The target is an acyl-CoA thioesterase from a Deltaproteobacteria bacterium.

Target sequence: METSHRHERALPDEKLFHVHCDIEVRFRDLDALGHVNNAVYITYLEMARVRYMQRLGHAELDQTPGRVFPFLLLDVYCRYHSPVVLGEKVRVFIRCSRTGRSSFEFEYLVKNPADDRLVASGYSTQVHYDYTAGRTAPLPDWLRQRVAEIEGELAEEPA

Starting binder: SRAEELQDRLEELFEEIHELASKVFEAKKEGDEEAFKKYLKELKETHAEMIEVLDEYEEAINQ

The two are predicted to dock like this:
């Protein structure tokens, strides 16, 4: 099972998400078939990550290695469920689904809010990187606290 | 439209952040402390602008 994809997990319930980013489709987002180009969804997920980091809006964030989020994207996965065309809107739901020692996972649901259609889903892994030390570092306590405030207790299952 | 212009700007800022992060890595690896501090400062400033542009974008699309 896991030999091909880690994408066999069930889609999360929309009710788990407390953060979203709304996006209007641009004409330039479309491919020759009039659908949003698959690569453009990666940009939509990135916009949602910025929105999530904004919700973290903690004073320590402004002061710790400056105001830069010191988190590197390790990977991103996006599965496409249905196309989107010009004139439609896209809502990207984002949540932190798991935290590790130095990394954390975002989950995404991408929907059309007008008809509740599932457009895409996915997840990504971010790691705390200490630019001064030149290596990864444990997640800061302020990050864990803010994530817990947004998400509540994380239901992490892997033992 | 304004929303389109703001989204275009966000994409430019994403590219700038990736480039600046790469320059920070290289400056650290080379031991160039002046370049490291310069690029890290620019990275912080670019990230702050990105957040402001995202706020404006959300206002523009939500009316």
């Amino acid at each position: 099972m896991e030999t091909s994809h880690r994408h066999e997990r069930a889609l999360p319930d929309e009710k788990l998400f407390h953060v979203h980013c709304d996006i209007e489709v641009r004409f330039r987002d479309l491919d020759a078939l009039g659908h949003v180009n698959n690569a453009v969804y990666i940009t939509y997920l990135e916009m949602a990550r910025v929105r999530y980091m904004q919700r973290l809006g903690h004073a320590e964030l402004d002061q710790t290695p400056g105001r830069v989020f010191p988190f590197l994207l390790l990977d991103v996965y996006c599965r496409y469920h249905s196309p989107v065309v010009l004139g439609e809107k896209v809502r990207v739901f984002i949540r932190c689904s798991r935290t590790g020692r130095s990394s954390f996972e975002f989950e995404y649901l991408v929907k059309n809010p007008a008809d509740d259609r599932l457009v895409a889903s996915g997840y990504s892994t971010q790691v705390h990187y200490d630019y001064t030390a030149g290596r990864t570092a444990p997640l800061p306590d302020w990050l864990r606290q803010r994530v817990a405030e947004i998400e509540g207790e994380l239901a992490e299952e892997p033992a | 439209s304004r929303a389109e212009e703001l989204q275009d700007r966000l994409e430019e800022l994403f590219e700038e952040i990736h480039e600046l992060a790469s320059k920070v890595f290289e400056a650290k690896k080379e031991g160039d402390e002046e370049a490291f501090k310069k690029y890290l400062k620019e990275l912080k400033e670019t990230h702050a602008e990105m957040i402001e542009v995202l706020d404006e974008y959300e206002e523009a699309i939500n009316q």

All structures and binding effects here are computed predictions that only experiments could confirm.

## Positions 14 and 58

Q: Binder F14 rests on target T43, E46, M47 and V50, and binder E58 forms a salt bridge with target R51. Is F14→M with E58→Q predicted to bind more strongly than the start, or more weakly?

A: More strongly, so this becomes the working design. M14 keeps only E46 and M47, while Q58 lies against target C21, D22 and R51 and hydrogen-bonds to D22's backbone. A neutral amide may suit that acidic neighbor, though either mutation could be responsible.

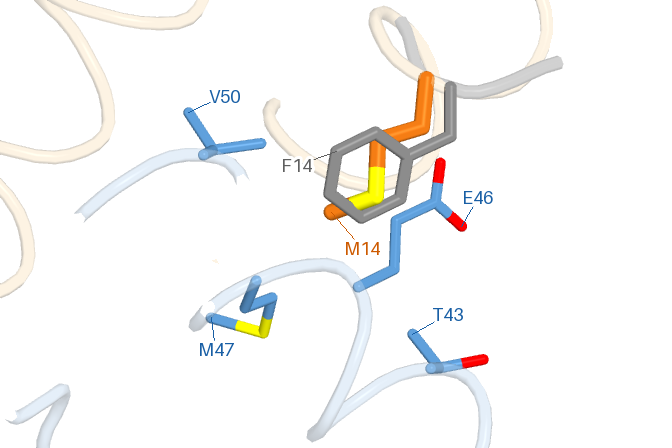
F14→M beside target T43, E46, M47 and V50, with the old side chain gray, the new one orange and the target's residues blue. Each close-up shows one of several predicted models, with close polar atoms joined by dashes; a bond that most other predictions lack is treated as absent in the text.

## Positions 36 and 58

Q: Binder F36 touches target Y131, and Q58 holds the target's D22 backbone. Say we introduce F36→L and Q58→Y. Predicted gain, loss or no real change?

A: Loss. L36 makes no lasting contact, and Y58 hydrogen-bonds to target H20 instead of D22. Giving up either original contact could explain it.

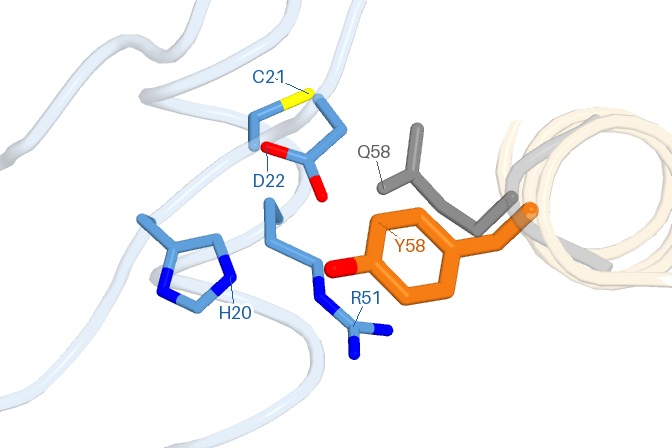
Q58→Y with target H20, C21, D22 and R51.

## Positions 7 and 61

Q: Binder Q7 touches target R26, and binder I61 covers target D22, I23 and E24. Where does Q7→L with I61→V land relative to the working design?

A: Below it in predicted binding. L7 adds target M47, but the shorter V61 loses I23. Thinner packing there may contribute, though neither mutation is tested alone.

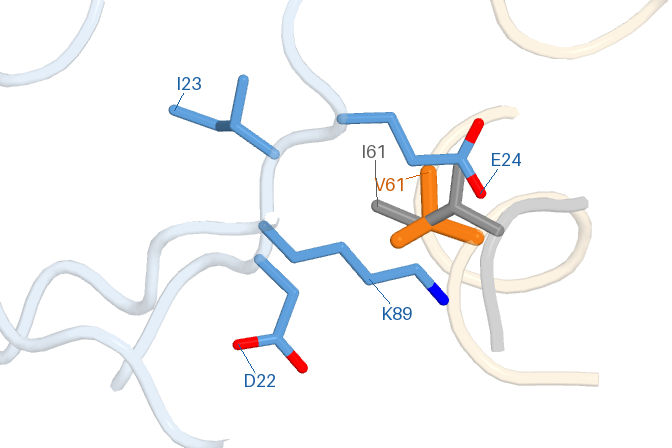
I61→V with target D22, I23, E24 and K89.

## Position 11

Q: Binder E11 pairs with target R26 and R28 and touches T43, but sits near the like-charged D29. Is E11→W modelled as a stronger binder or a weaker one?

A: Neither, so E11 stays. Tryptophan spreads over target R26, V40, T43, Y44 and M47. Broader packing and relief from repulsion plausibly offset the lost salt bridges.

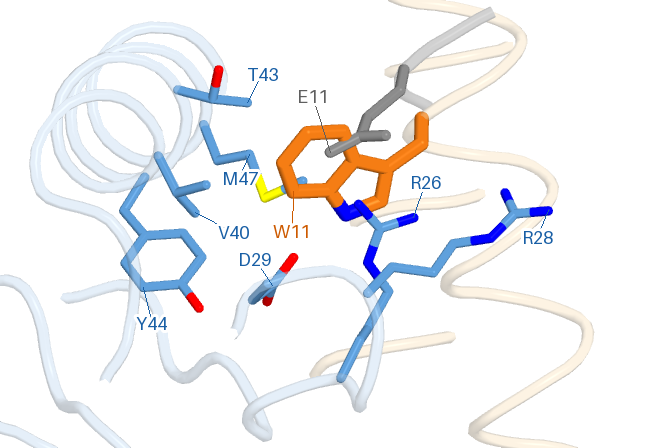
E11→W with target R26, R28, D29, T43, Y44 and M47.

## Positions 51 and 58

Q: Binder I51 leans on target Q54 and H58, while binder Q58 meets target C21, D22 and R51. Suppose we make I51→A and Q58→M. Does computed binding rise, fall or hold?

A: It falls. A51 keeps the same neighbors with less bulk, and M58 loses R51 and the hydrogen bond to D22. Methionine has no side-chain donor, which may matter, as may alanine's smaller surface.

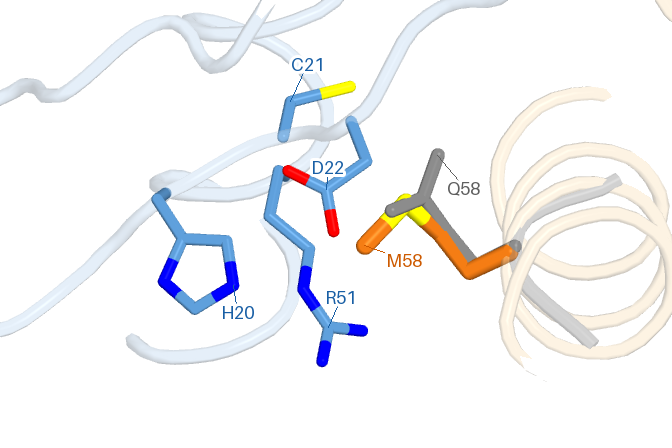
Q58→M with target H20, C21, D22 and R51.

## Positions 14 and 58 again

Q: Binder M14 lies against target E46 and M47, and Q58 bonds to the target's D22 backbone. Where do the predictions place M14→R with Q58→V?

A: Far below the working design. No reliable bound arrangement emerges, so there are no new contacts to read. Chemically, arginine brings charge to a partly greasy patch and valine cannot replace glutamine's hydrogen bond, but those explanations are conjecture.

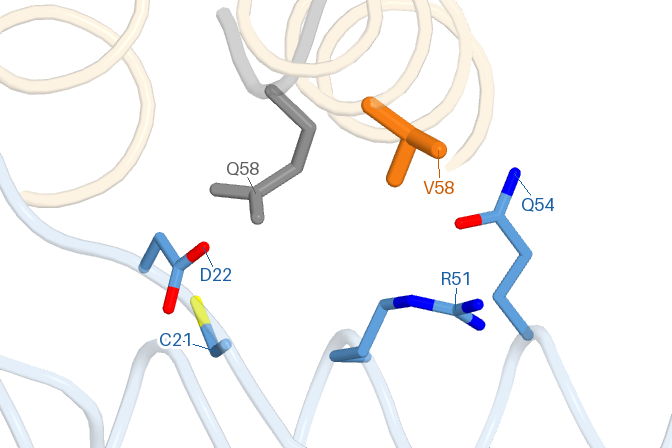
Q58→V with target C21, D22, R51 and Q54.

## Position 51

Q: Binder I51 touches target Q54 and H58. Which better describes I51→F in the predictions, a stronger binder or a weaker one?

A: A stronger one, and it becomes the working design. The ring reaches target V50, M53, L61 and F69 while keeping Q54, including the backbone hydrogen bond. It probably fills a hydrophobic hollow that isoleucine leaves partly empty.

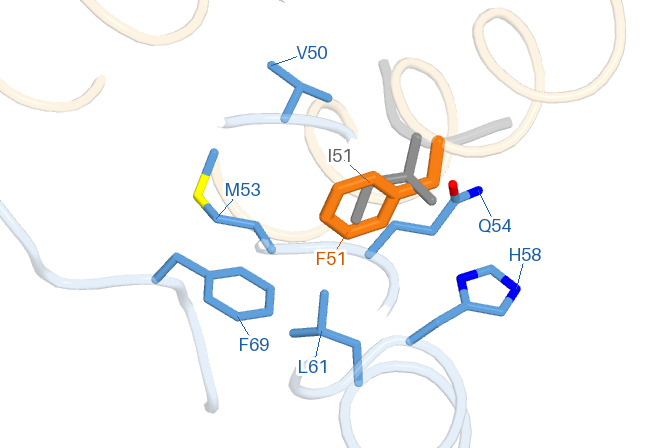
I51→F with target V50, M53, Q54, H58, L61 and F69.

## Position 7

Q: Binder Q7 now rests against target R26 and M47. Say we put in Q7→H. Expected gain, loss or no real change?

A: No real change, and Q7 stays. Histidine touches the same pair, suggesting that either polar side chain serves. Binder H47 and F51 slip off target F69 without evident cost.

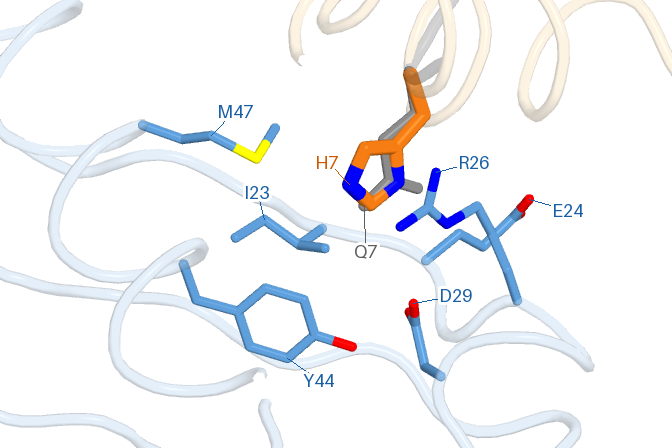
Q7→H with target R26, M47 and their neighbors.

## Position 10

Q: Binder L10 contacts target M47. Where does L10→F land in modelled binding, relative to the working design?

A: Below it. F10 touches target M47 and V50, but binder M14 loses both. The ring seems to crowd out its neighbor one helical turn away.

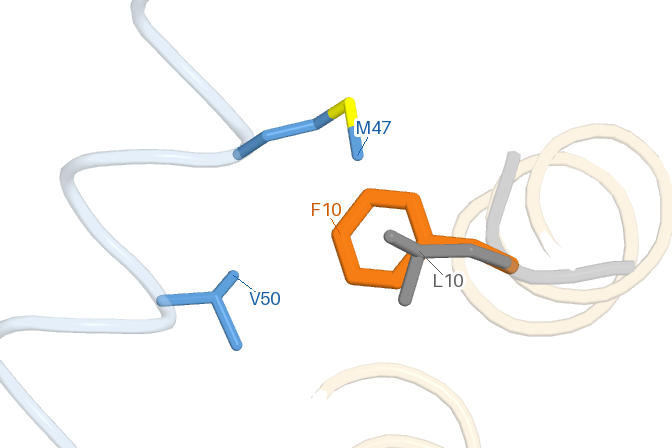
L10→F with target M47 and V50.

## Position 55

Q: Binder D55 makes a salt bridge with target R51 and a hydrogen bond with target Q54. Is D55→T predicted to be stronger or weaker?

A: Neither, so D55 remains. Threonine keeps the hydrogen bond and gives up the salt bridge. That charge pair apparently adds little, perhaps because water competes for it.

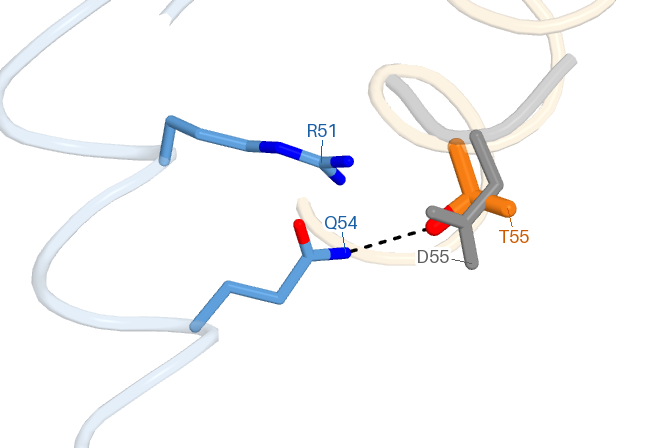
D55→T with target R51 and Q54.

## Positions 8 and 58

Q: Binder D8 pairs with target R26 and R28, and Q58 touches target C21 and bonds to D22. Suppose we build in D8→W and Q58→M. Predicted gain, loss or no real change?

A: Loss. W8 merely rests on R28 and M58 on C21, and binder N62 also loses its hydrogen bond to D22. Every replacement of Q58 so far accompanies a decline, which points to that position, although each comes with a second mutation.

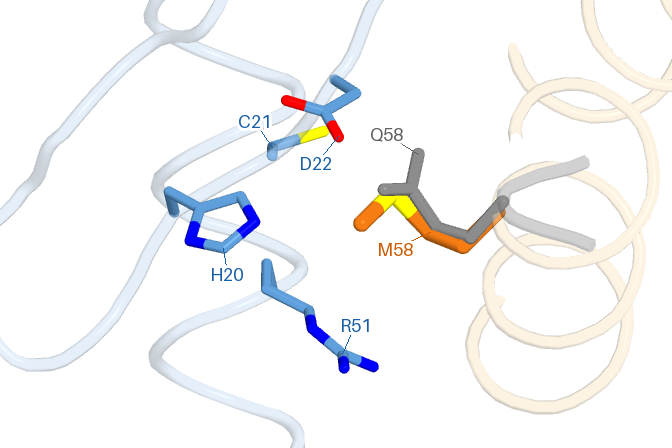
Q58→M with target H20, C21, D22 and R51.

## Position 47

Q: Binder H47 lies against target F69. How does H47→I compare with the working design?

A: On par in computed binding, so H47 is retained. Isoleucine finds no consistent partner on the target, which suggests that the histidine's contact contributes little.

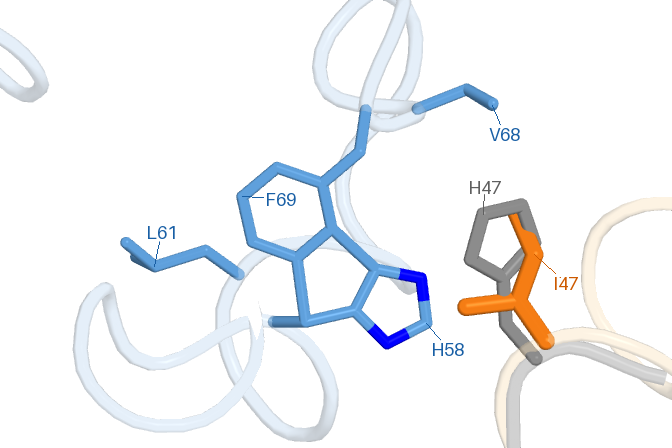
H47→I with target H58, L61, V68 and F69.

## Position 44

Q: Binder K44 touches G66 and V68 in a target loop. Should we expect K44→I to bind more strongly or more weakly?

A: Neither, by the predictions, and K44 stays. Isoleucine meets the same two residues, and binder H47 picks up V68. Lysine's positive charge seems unimportant here.

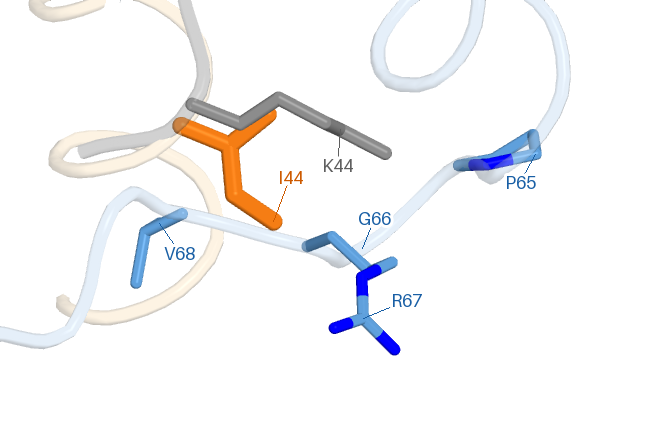
K44→I with target P65, G66, R67 and V68.

## Positions 21 and 44

Q: Binder A21 only grazes target Y131, while K44 sits on target G66 and V68. Say we try A21→V and K44→W. Modelled gain, loss or no real change?

A: No real change, and neither is kept. V21 settles against Y131, and W44 moves over to target D62. Both positions may be tolerant, or opposing effects may cancel.

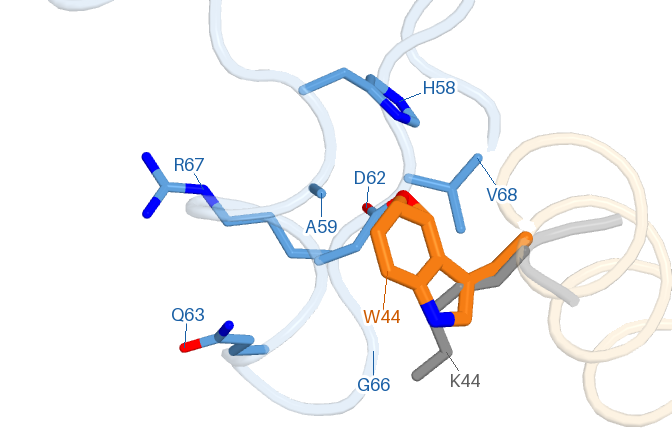
K44→W with target D62, G66, R67 and V68.

## Positions 21 and 25

Q: Binder A21 is just within reach of target Y131, and binder F25 contacts target Y129. Where does A21→Q with F25→I land?

A: Above the working design in predicted binding, and both mutations carry forward. Q21 hydrogen-bonds to Y131, and I25 touches both tyrosines. Tyrosine offers a ring for packing and a hydroxyl for bonding, so the pair may complement it well, but their contributions cannot be separated.

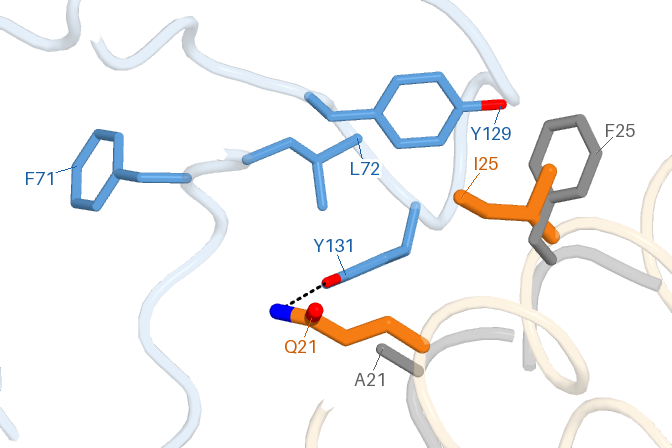
F25→I and A21→Q with target F71, L72, Y129 and Y131.

## Positions 8 and 45

Q: Binder D8 bridges target R26 and R28, while binder E45 has no regular target partner. Is D8→Y with E45→H computed to be a stronger binder or a weaker one?

A: Neither, so both are left out. Y8 lies against R28, and H45 stays clear of the target. The salt bridges look replaceable, adding to the suspicion that Q58→M caused the decline in its pairing with D8→W.

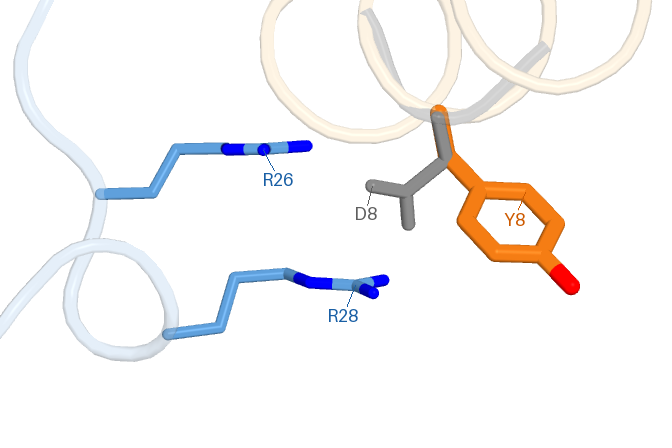
D8→Y with target R26 and R28.

## Position 25

Q: Binder I25 touches target Y129 and Y131. Suppose we make I25→V. Predicted gain, loss or no real change?

A: No real change, and I25 stays. Valine reaches both tyrosines, so a smaller branched side chain seems sufficient. Binder Q21 loses its hydrogen bond to Y131, which cautions against giving that bond much credit.

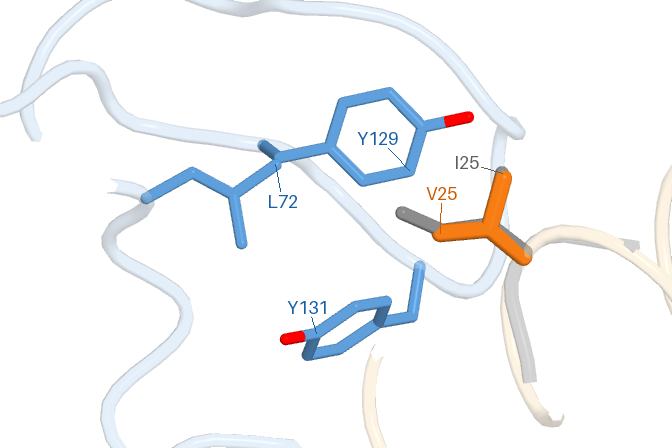
I25→V with target L72, Y129 and Y131.

## What the target wants

The best design carries F14→M, A21→Q, F25→I, I51→F and E58→Q. It is predicted to bind far better than the start, with a confidently modelled interface.

Final binder: SRAEELQDRLEELMEEIHELQSKVIEAKKEGDEEAFKKYLKELKETHAEMFEVLDEYQEAINQ

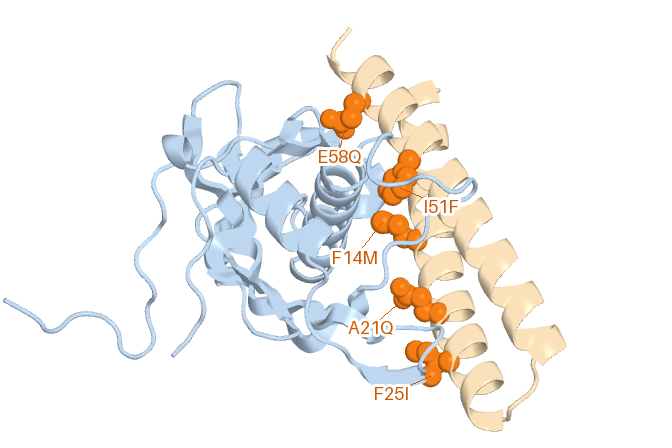
The whole final complex, with the target pale blue, the binder pale orange and the side chains that differ from the start shown as orange spheres.

The predictions favor a hydrophobic center around target M47, V50, M53 and F69, covered by binder L10, M14, M50, F51, L54 and Y57. The clearest single lesson is the aromatic ring at binder position 51.

On one flank, they favor glutamine at binder position 58, bonding to the target's D22 backbone, with I61 beside target I23. On the other, they favor a branched hydrophobic residue at binder position 25 against target Y129 and Y131, with glutamine at 21. All of these residues were favored within paired mutations, so their individual roles are less certain.

Binder positions 8, 11, 44, 47 and 55 each accept a substitution with little predicted effect, even when salt bridges disappear. The predictions argue against a crowding ring at position 10, against replacing Q58 and, most strongly, against combining arginine at 14 with valine at 58.